# Mutations in a minibinder against a Terriglobia acyl-CoA thioesterase

The target is an acyl-CoA thioesterase from Terriglobia, or possibly one domain of it. Its site comprises a helical surface, the adjoining strands and nearby loops.

Target sequence: MQREDHIIVKRSHAALHEYPVVISLTVEWGDQDSFAHVNNTVYLKWCETARVAYLGKIGMWQLIRSEGKGPILASLGCNYRRPVTFPDTVQIGARVAKVGKSSFRMEHAVVSMAQDIVVAEADSTLVFVQYEGVKSLPLPPGMREAMAKIEGRSL

Starting binder, 65 residues: MEERLERLREELAESGIERAYRLPNYIVIFDEDGEPMVVKYDRNIYFLLDPDDEEYEEALEEVLR

Predicted complex (target, then binder):
Amino acid sequence: MQREDHIIVKRSHAALHEYPVVISLTVEWGDQDSFAHVNNTVYLKWCETARVAYLGKIGMWQLIRSEGKGPILASLGCNYRRPVTFPDTVQIGARVAKVGKSSFRMEHAVVSMAQDIVVAEADSTLVFVQYEGVKSLPLPPGMREAMAKIEGRSL
Amino acid sequence: MEERLERLREELAESGIERAYRLPNYIVIFDEDGEPMVVKYDRNIYFLLDPDDEEYEEALEEVLR
């Protein structure tokens, strides 16, 4: 089983300045497909890792452990701007763009360090639920406050 | 495994670097104190694995390999 080491960075590429959580990782040769570029599904996996790291910083996982509540992924979209090839290092940002009553929308940007540009942009919508029965719930005020703090703005 | 995990925790604490390790079925996040969280994704639901879960130990073994 192959692991991928991702570093949660404190200093990031200028294009990621507005993203409070950024991970850095090395592109693997095996991430490429028969078209000799990183497969599109790999970009989504990169964004997922950044999203999970963000959710950790706002205390989401403690709610799962203590109350059986947490997020489900309701939708995901990605705009692919440039192919990525091995060798490369990528940085992936995660931020919360909008917060609703029981849902929140996250945005991601993928930067190729070799190309020095944003190569993809993604968004996802998550819904806060009681896991038993998958019933949607209002976001706790503490969770909204944690998001606002890390984003440095009101949500 | 406990000696290897403690060694990694000490390295992370000394470096101040937070790490996420992506495995085929899990994401393992170590905080600044070196405490691991193992998150599994299954059918759009995220699961935090309990330390007593067999899959938790399997995920950590892969990280420590």

The binder initially lays its sheet against target Thr49, Val52 and Trp61, while its first strand pairs with the target's N-terminal segment. All structures are predicted, and every outcome is computed from their interfaces rather than measured. Mutations are in the binder, and each trial is built on and compared with the best design so far.

Trial 1. Arg22 to Phe and Asp50 to Tyr rank lower than the start. Arg22, in the first strand, forms a salt bridge with target Glu48 and hydrogen bonds with Thr49 and the Lys45 backbone. Loop residue Asp50 pairs with target Arg65. Aromatic rings cannot reproduce either charge pair, which may explain the result, although the variant has no reliable pose to inspect.

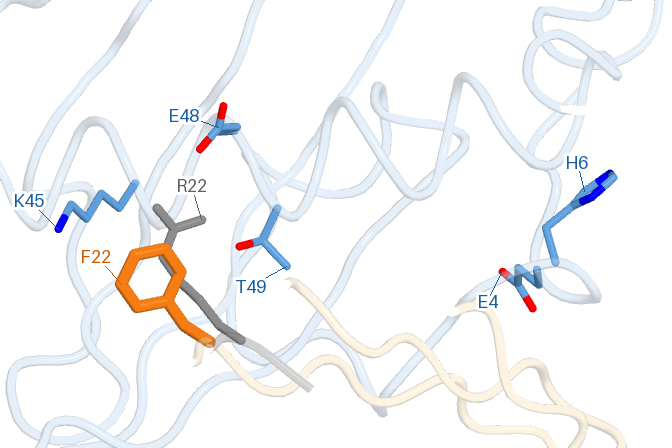
Arg22 to Phe near target Lys45, Glu48 and Thr49, with the old side chain gray, the new one orange and target residues blue. The close-ups each come from a single predicted structure, whose polar contacts are dashed; some don't hold up in repeat predictions, and the text doesn't count them.

Trial 2. With Pro24 to Trp and Leu48 to Asp, the design ranks lower. Pro24, in a loop, originally rests on target Met1, and Leu48, in the fourth strand, on target Trp61 and Arg65. The variant cannot be placed with confidence, so the effects of a bulkier loop and a lost hydrophobic side chain remain unresolved.

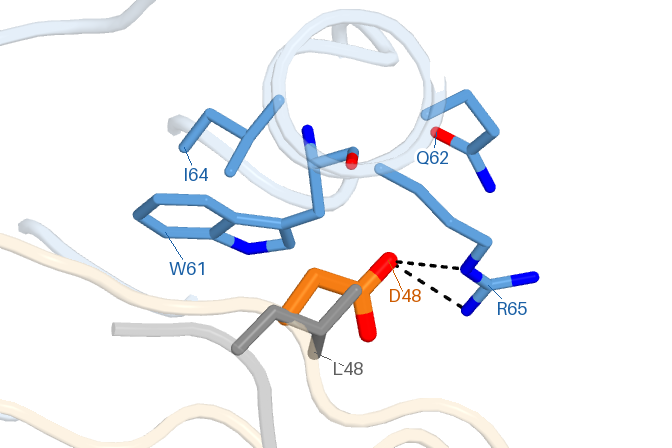
Leu48 to Asp beside target Trp61, Gln62 and Arg65.

Trial 3. Arg7 to Glu and Tyr41 to Arg rank far higher. Position 7, in the first helix, has no consistent target contact either way. In the third strand, Tyr41 only grazes target Glu48, whereas arginine forms a salt bridge with it. Binder Glu14 also gains a backbone hydrogen bond to target Arg11, and binder Glu18 packs against target Ile23. The charge pair plausibly helps, but neither mutation is tested alone. Both are carried forward.

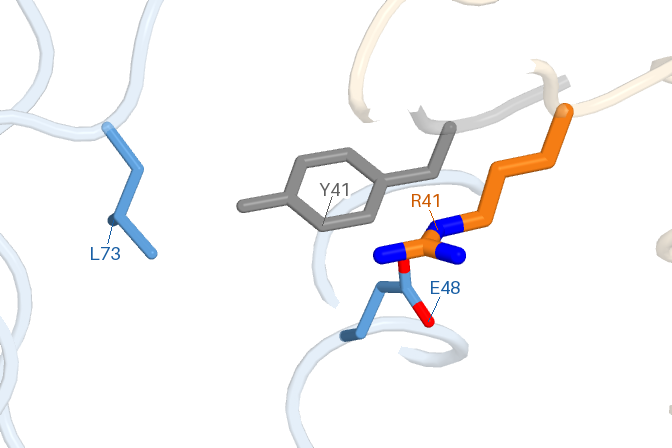
Tyr41 to Arg with target Glu48 and Leu73.

Trial 4. Phe47 to Val and Leu48 to Phe leave the ranking about level. Both lie in the fourth strand, where position 47 stays clear of the target and Phe48 takes over leucine's contact with target Trp61. The pose shifts, and binder Met37 and Tyr46 lose that tryptophan. The larger ring appears to be accommodated without net benefit, and the pair is not kept.

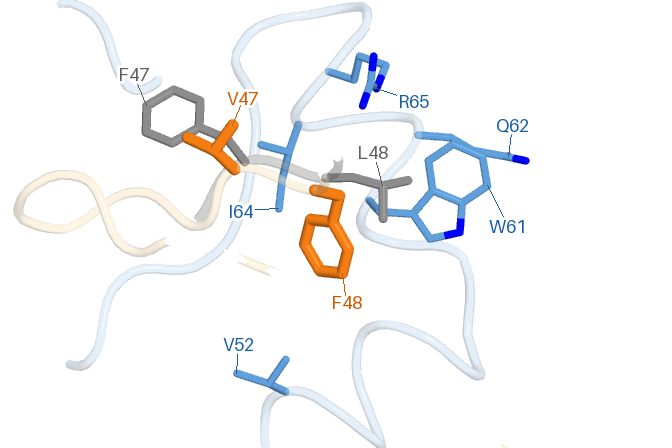
Leu48 to Phe and Phe47 to Val near target Val52, Trp61 and Arg65.

Trial 5. The combination of Glu11 to Ala and Val63 to Ala ranks far lower. Neither original residue, in the first and second helices respectively, holds a steady target contact. Ala63 gains a backbone hydrogen bond to target Arg3, but the binder moves and its Glu18 leaves target Ile23. These contacts do not readily explain so large a drop.

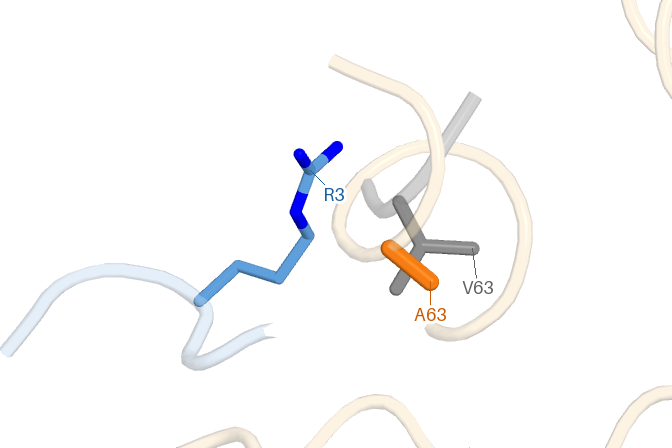
Val63 to Ala near target Arg3, with the old binder laid onto the new pose.

Trial 6. Ala20 to Pro and Arg22 to Glu, both in the first strand, rank far lower. In the best design so far, Ala20 packs against target Ile23 and Leu25 and pairs its backbone with Ser24. Proline lacks the amide hydrogen used in strand pairing, and glutamate at 22 would face the like charge of target Glu48. Either could be disruptive, but no dependable pose emerges.

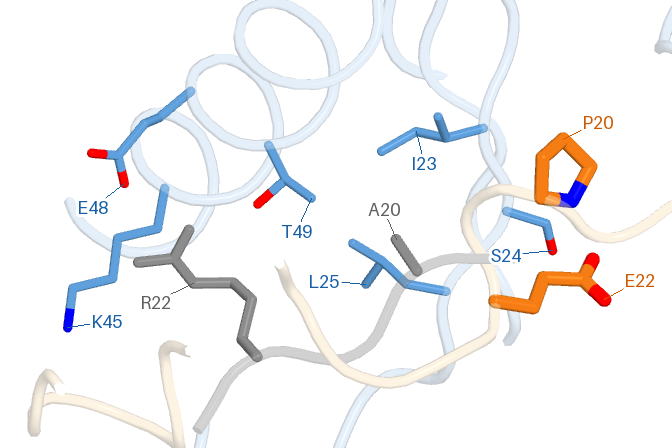
Arg22 to Glu and Ala20 to Pro near target Ser24, Leu25 and Glu48, with the variant laid onto the earlier design's pose.

Trial 7. After Arg19 to Met and Ile29 to Val, the design ranks far lower. First-strand position 19 gives up only a marginal contact with target Ser24. In the second strand, Ile29 covers target Val52 and Ala53, but the shorter valine reaches only Ala53. The pose changes, separating binder Tyr46 from target Val52 and binder Glu14 from target Arg11. Poorer coverage of the hydrophobic helix face may contribute.

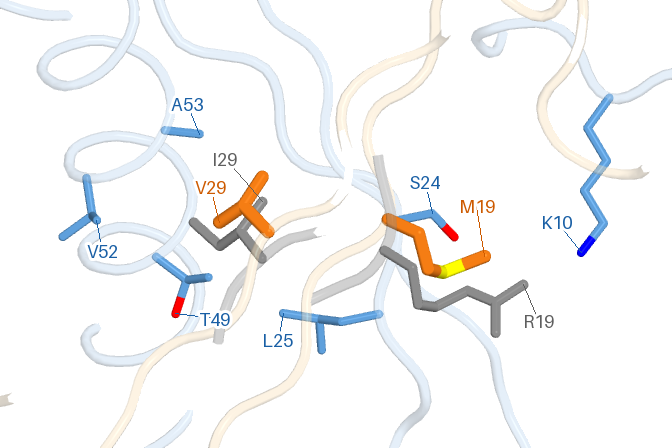
Ile29 to Val and Arg19 to Met with target Ser24, Val52 and Ala53.

Trial 8. Ile45 to Asn and Leu48 to Glu, in the fourth strand, rank about the same as the best design so far. Position 45 skims target Tyr131 with either side chain. Position 48 exchanges packing on target Trp61 for a backbone hydrogen bond to Arg65, and binder Arg41 loses its salt bridge to target Glu48. Neither lost contact therefore seems indispensable. The mutations are not retained.

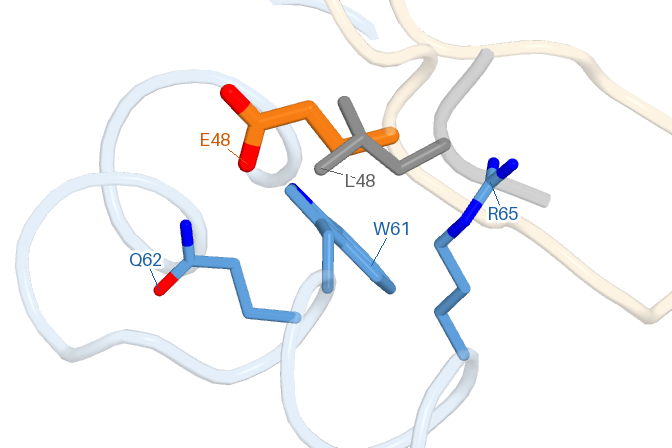
Leu48 to Glu beside target Trp61, Gln62 and Arg65.

Trial 9. Ile17 to Val and Glu18 to Met rank higher. Loop residue Val17 keeps isoleucine's contacts with target Arg11, Val22 and Ile23, and trades Ser12 for Lys10 and Ser24. In the first strand, Met18 gives up the salt bridge to target Lys57 but packs against that residue, Val21 and Ile23, and extends backbone pairing from Ser24 to Val22. Binder Gly16 replaces Glu14 in bonding to target Arg11, while binder Ile29 and Met37 leave target Val52. A closer hydrophobic fit along the target strand probably outweighs the losses. Both mutations are carried forward.

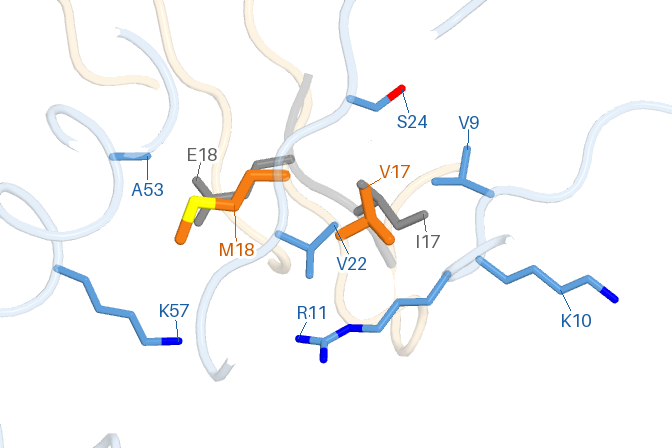
Ile17 to Val and Glu18 to Met with target Lys10, Arg11, Val22, Ser24 and Lys57.

Trial 10. The variant carrying Glu11 to Gln and Arg22 to Met ranks lower. Gln11 gains packing and a hydrogen bond at target Ile8, and binder Arg19 engages target Ser24 and Leu25. Met22 lies against target Lys45, Trp46 and Thr49 but makes none of arginine's polar bonds, and binder Met18 leaves target Val21. Packing alone seems a poor substitute for arginine beside target Glu48.

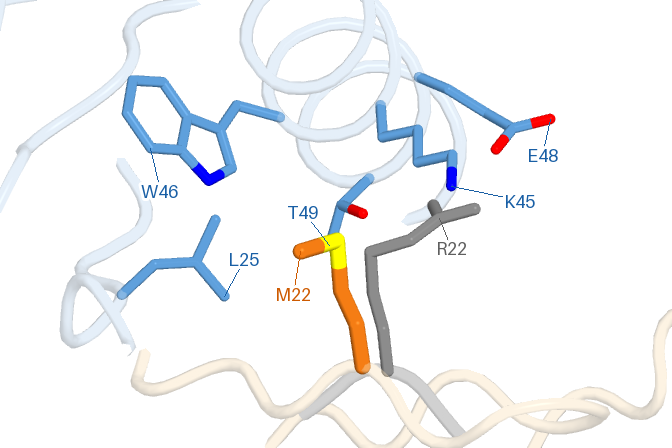
Arg22 to Met among target Lys45, Trp46, Glu48 and Thr49.

Trial 11. Val17 to Ala and Tyr46 to Ile rank lower. Alanine retains target Val22 and Ile23 but loses Lys10, Arg11 and Ser24. In the fourth strand, Tyr46 hydrogen-bonds to target Glu48 and packs against it, Val52 and Trp61, whereas isoleucine reaches only Trp61. Binder Ile29 and Met37 return to target Val52, apparently without compensating for the smaller side chains.

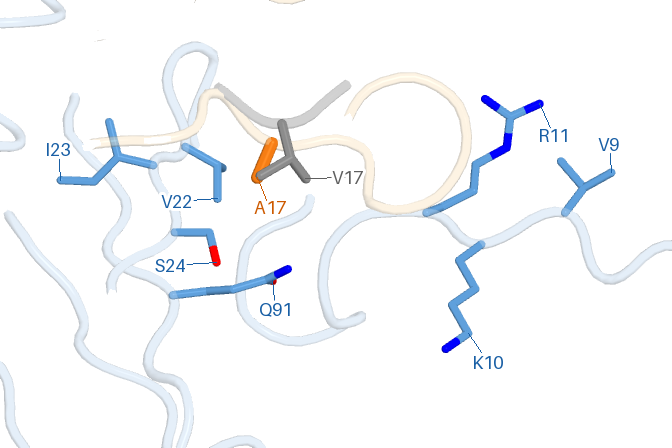
Val17 to Ala near target Lys10, Arg11, Val22, Ile23 and Ser24.

Trial 12. Gly16 to Asp together with Tyr46 to Thr ranks lower. Loop residue Asp16 keeps the backbone bond to target Arg11 and adds a salt bridge to it, packing on Lys10 and backbone pairing with Val9. Thr46 touches only target Trp61, while binder Met18 and Ile27 lose target Val21 and Thr49, respectively. The resemblance to trial 11 suggests a cost from shortening position 46, though the aspartate's own effect is unknown.

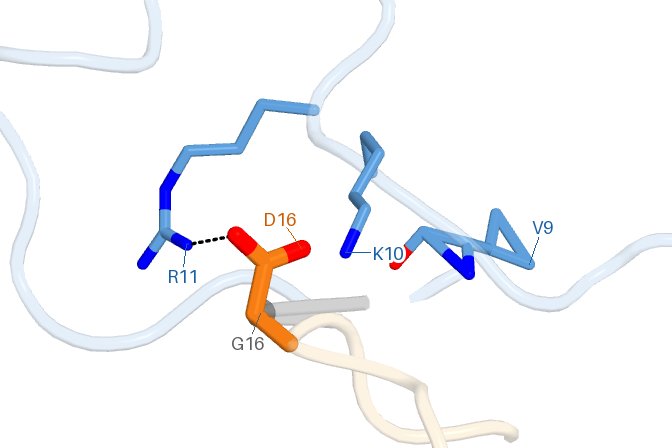
Gly16 to Asp with target Val9, Lys10 and Arg11.

Trial 13. With Val17 to Arg and Arg41 to Leu, the design ranks far lower. Arg17 abandons valine's niche and merely brushes target Ile7, Ile8 and Lys10. Leu41 still touches target Glu48 but cannot form a salt bridge. The binder shifts, and its Met18 loses backbone pairing with target Val22. A long, positive side chain probably fits poorly beside target Lys10 and Arg11.

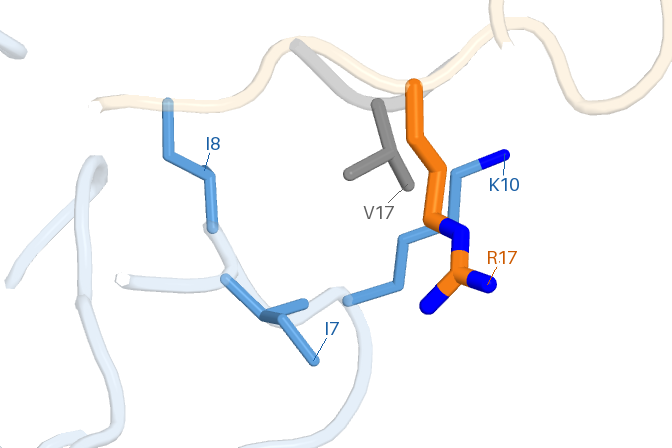
Val17 to Arg near target Ile7, Ile8 and Lys10, with the old binder laid onto the new pose.

Trial 14. Glu10 to Lys and Val17 to Gly rank far lower. Position 10, in the first helix, has no persistent target contact before or after. Gly17 loses all of valine's packing, the pose moves, and binder Gly16, Met18 and Ala20 release target Arg11, Val21 and Leu25, respectively. Valine likely anchors this segment, although the charge reversal could also matter.

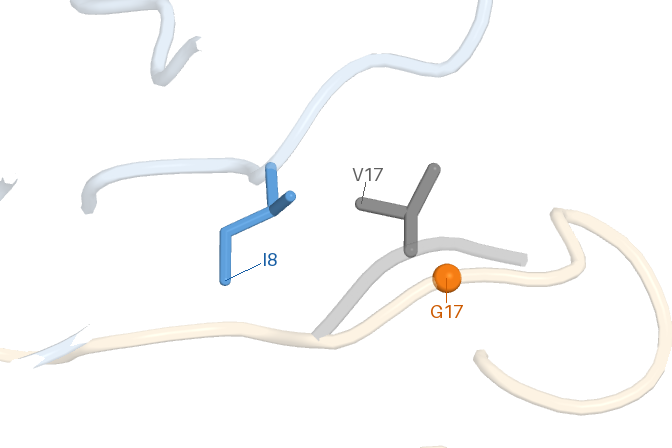
Val17 to Gly near target Ile8, with the old binder laid onto the new pose.

Trial 15. The ranking is essentially unchanged by Arg41 to Asn and Tyr46 to Met. Asn41 loses contact with target Glu48. Met46 lacks tyrosine's hydrogen bond and its contact with target Val52, but still spans Glu48 and Trp61, while binder Met37 and Val39 pick up target Val52 and Trp61, respectively. Reach may thus matter more than the hydroxyl at 46, and the Arg41 salt bridge again looks dispensable. The pair is not adopted.

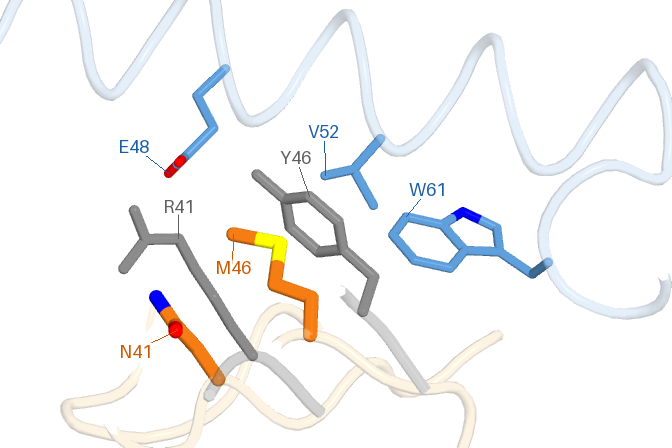
Tyr46 to Met and Arg41 to Asn with target Glu48, Val52 and Trp61.

Trial 16. Ile29 to Lys and Leu48 to Tyr rank far lower. Ile29 normally sits on target Ala53, and Leu48 against target Trp61, Gln62 and Arg65. The variant's placement is too uncertain to assign new contacts. Because an aromatic ring at 48 is tolerated in trial 4, a charge on the hydrophobic helix face is the likelier cause, though it is not isolated.

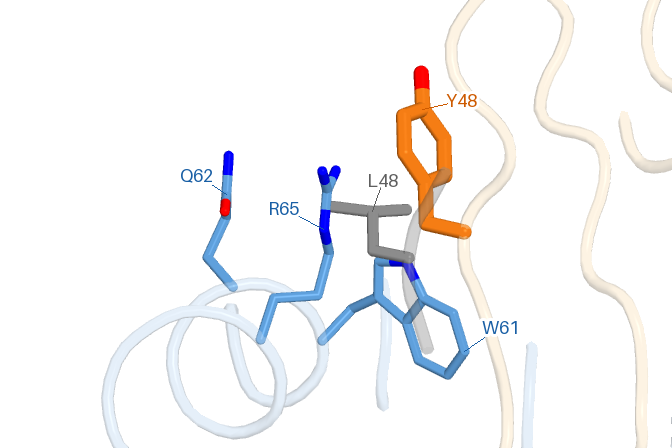
Leu48 to Tyr beside target Trp61, Gln62 and Arg65.

The best design overall comes from trial 9 and carries Arg7 to Glu, Ile17 to Val, Glu18 to Met and Tyr41 to Arg. It ranks far higher than the start, and its interface is predicted with confidence.

Final binder: MEERLEELREELAESGVMRAYRLPNYIVIFDEDGEPMVVKRDRNIYFLLDPDDEEYEEALEEVLR

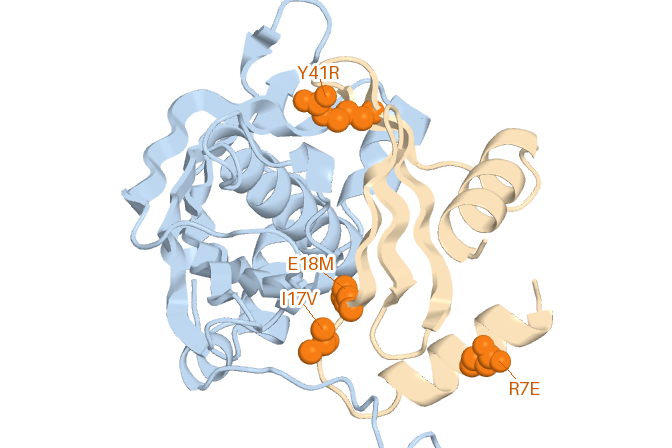
The final complex, with the target pale blue, the binder pale orange and side chains that differ from the start as orange spheres.

Because every trial pairs mutations, preferences at single positions are inferences. Along the target strand from Val21 to Leu25, the predictions favor a branched hydrophobic residue such as valine at binder position 17, methionine at 18, and a backbone free to pair at 18 and 20. At the polar patch of target Lys45, Glu48 and Thr49, they favor arginine at binder position 22. Arginine at 41 also suits target Glu48 but appears replaceable.

Over target Val52, Ala53 and Trp61, the predictions favor hydrophobic coverage, with isoleucine at binder position 29 and a long side chain, tyrosine or methionine, at 46. Binder positions 45 and 48 seem more permissive. The changes to avoid are shrinking position 17 or making it positive, proline at 20, replacing Arg22, valine or lysine at 29, and short side chains at 46.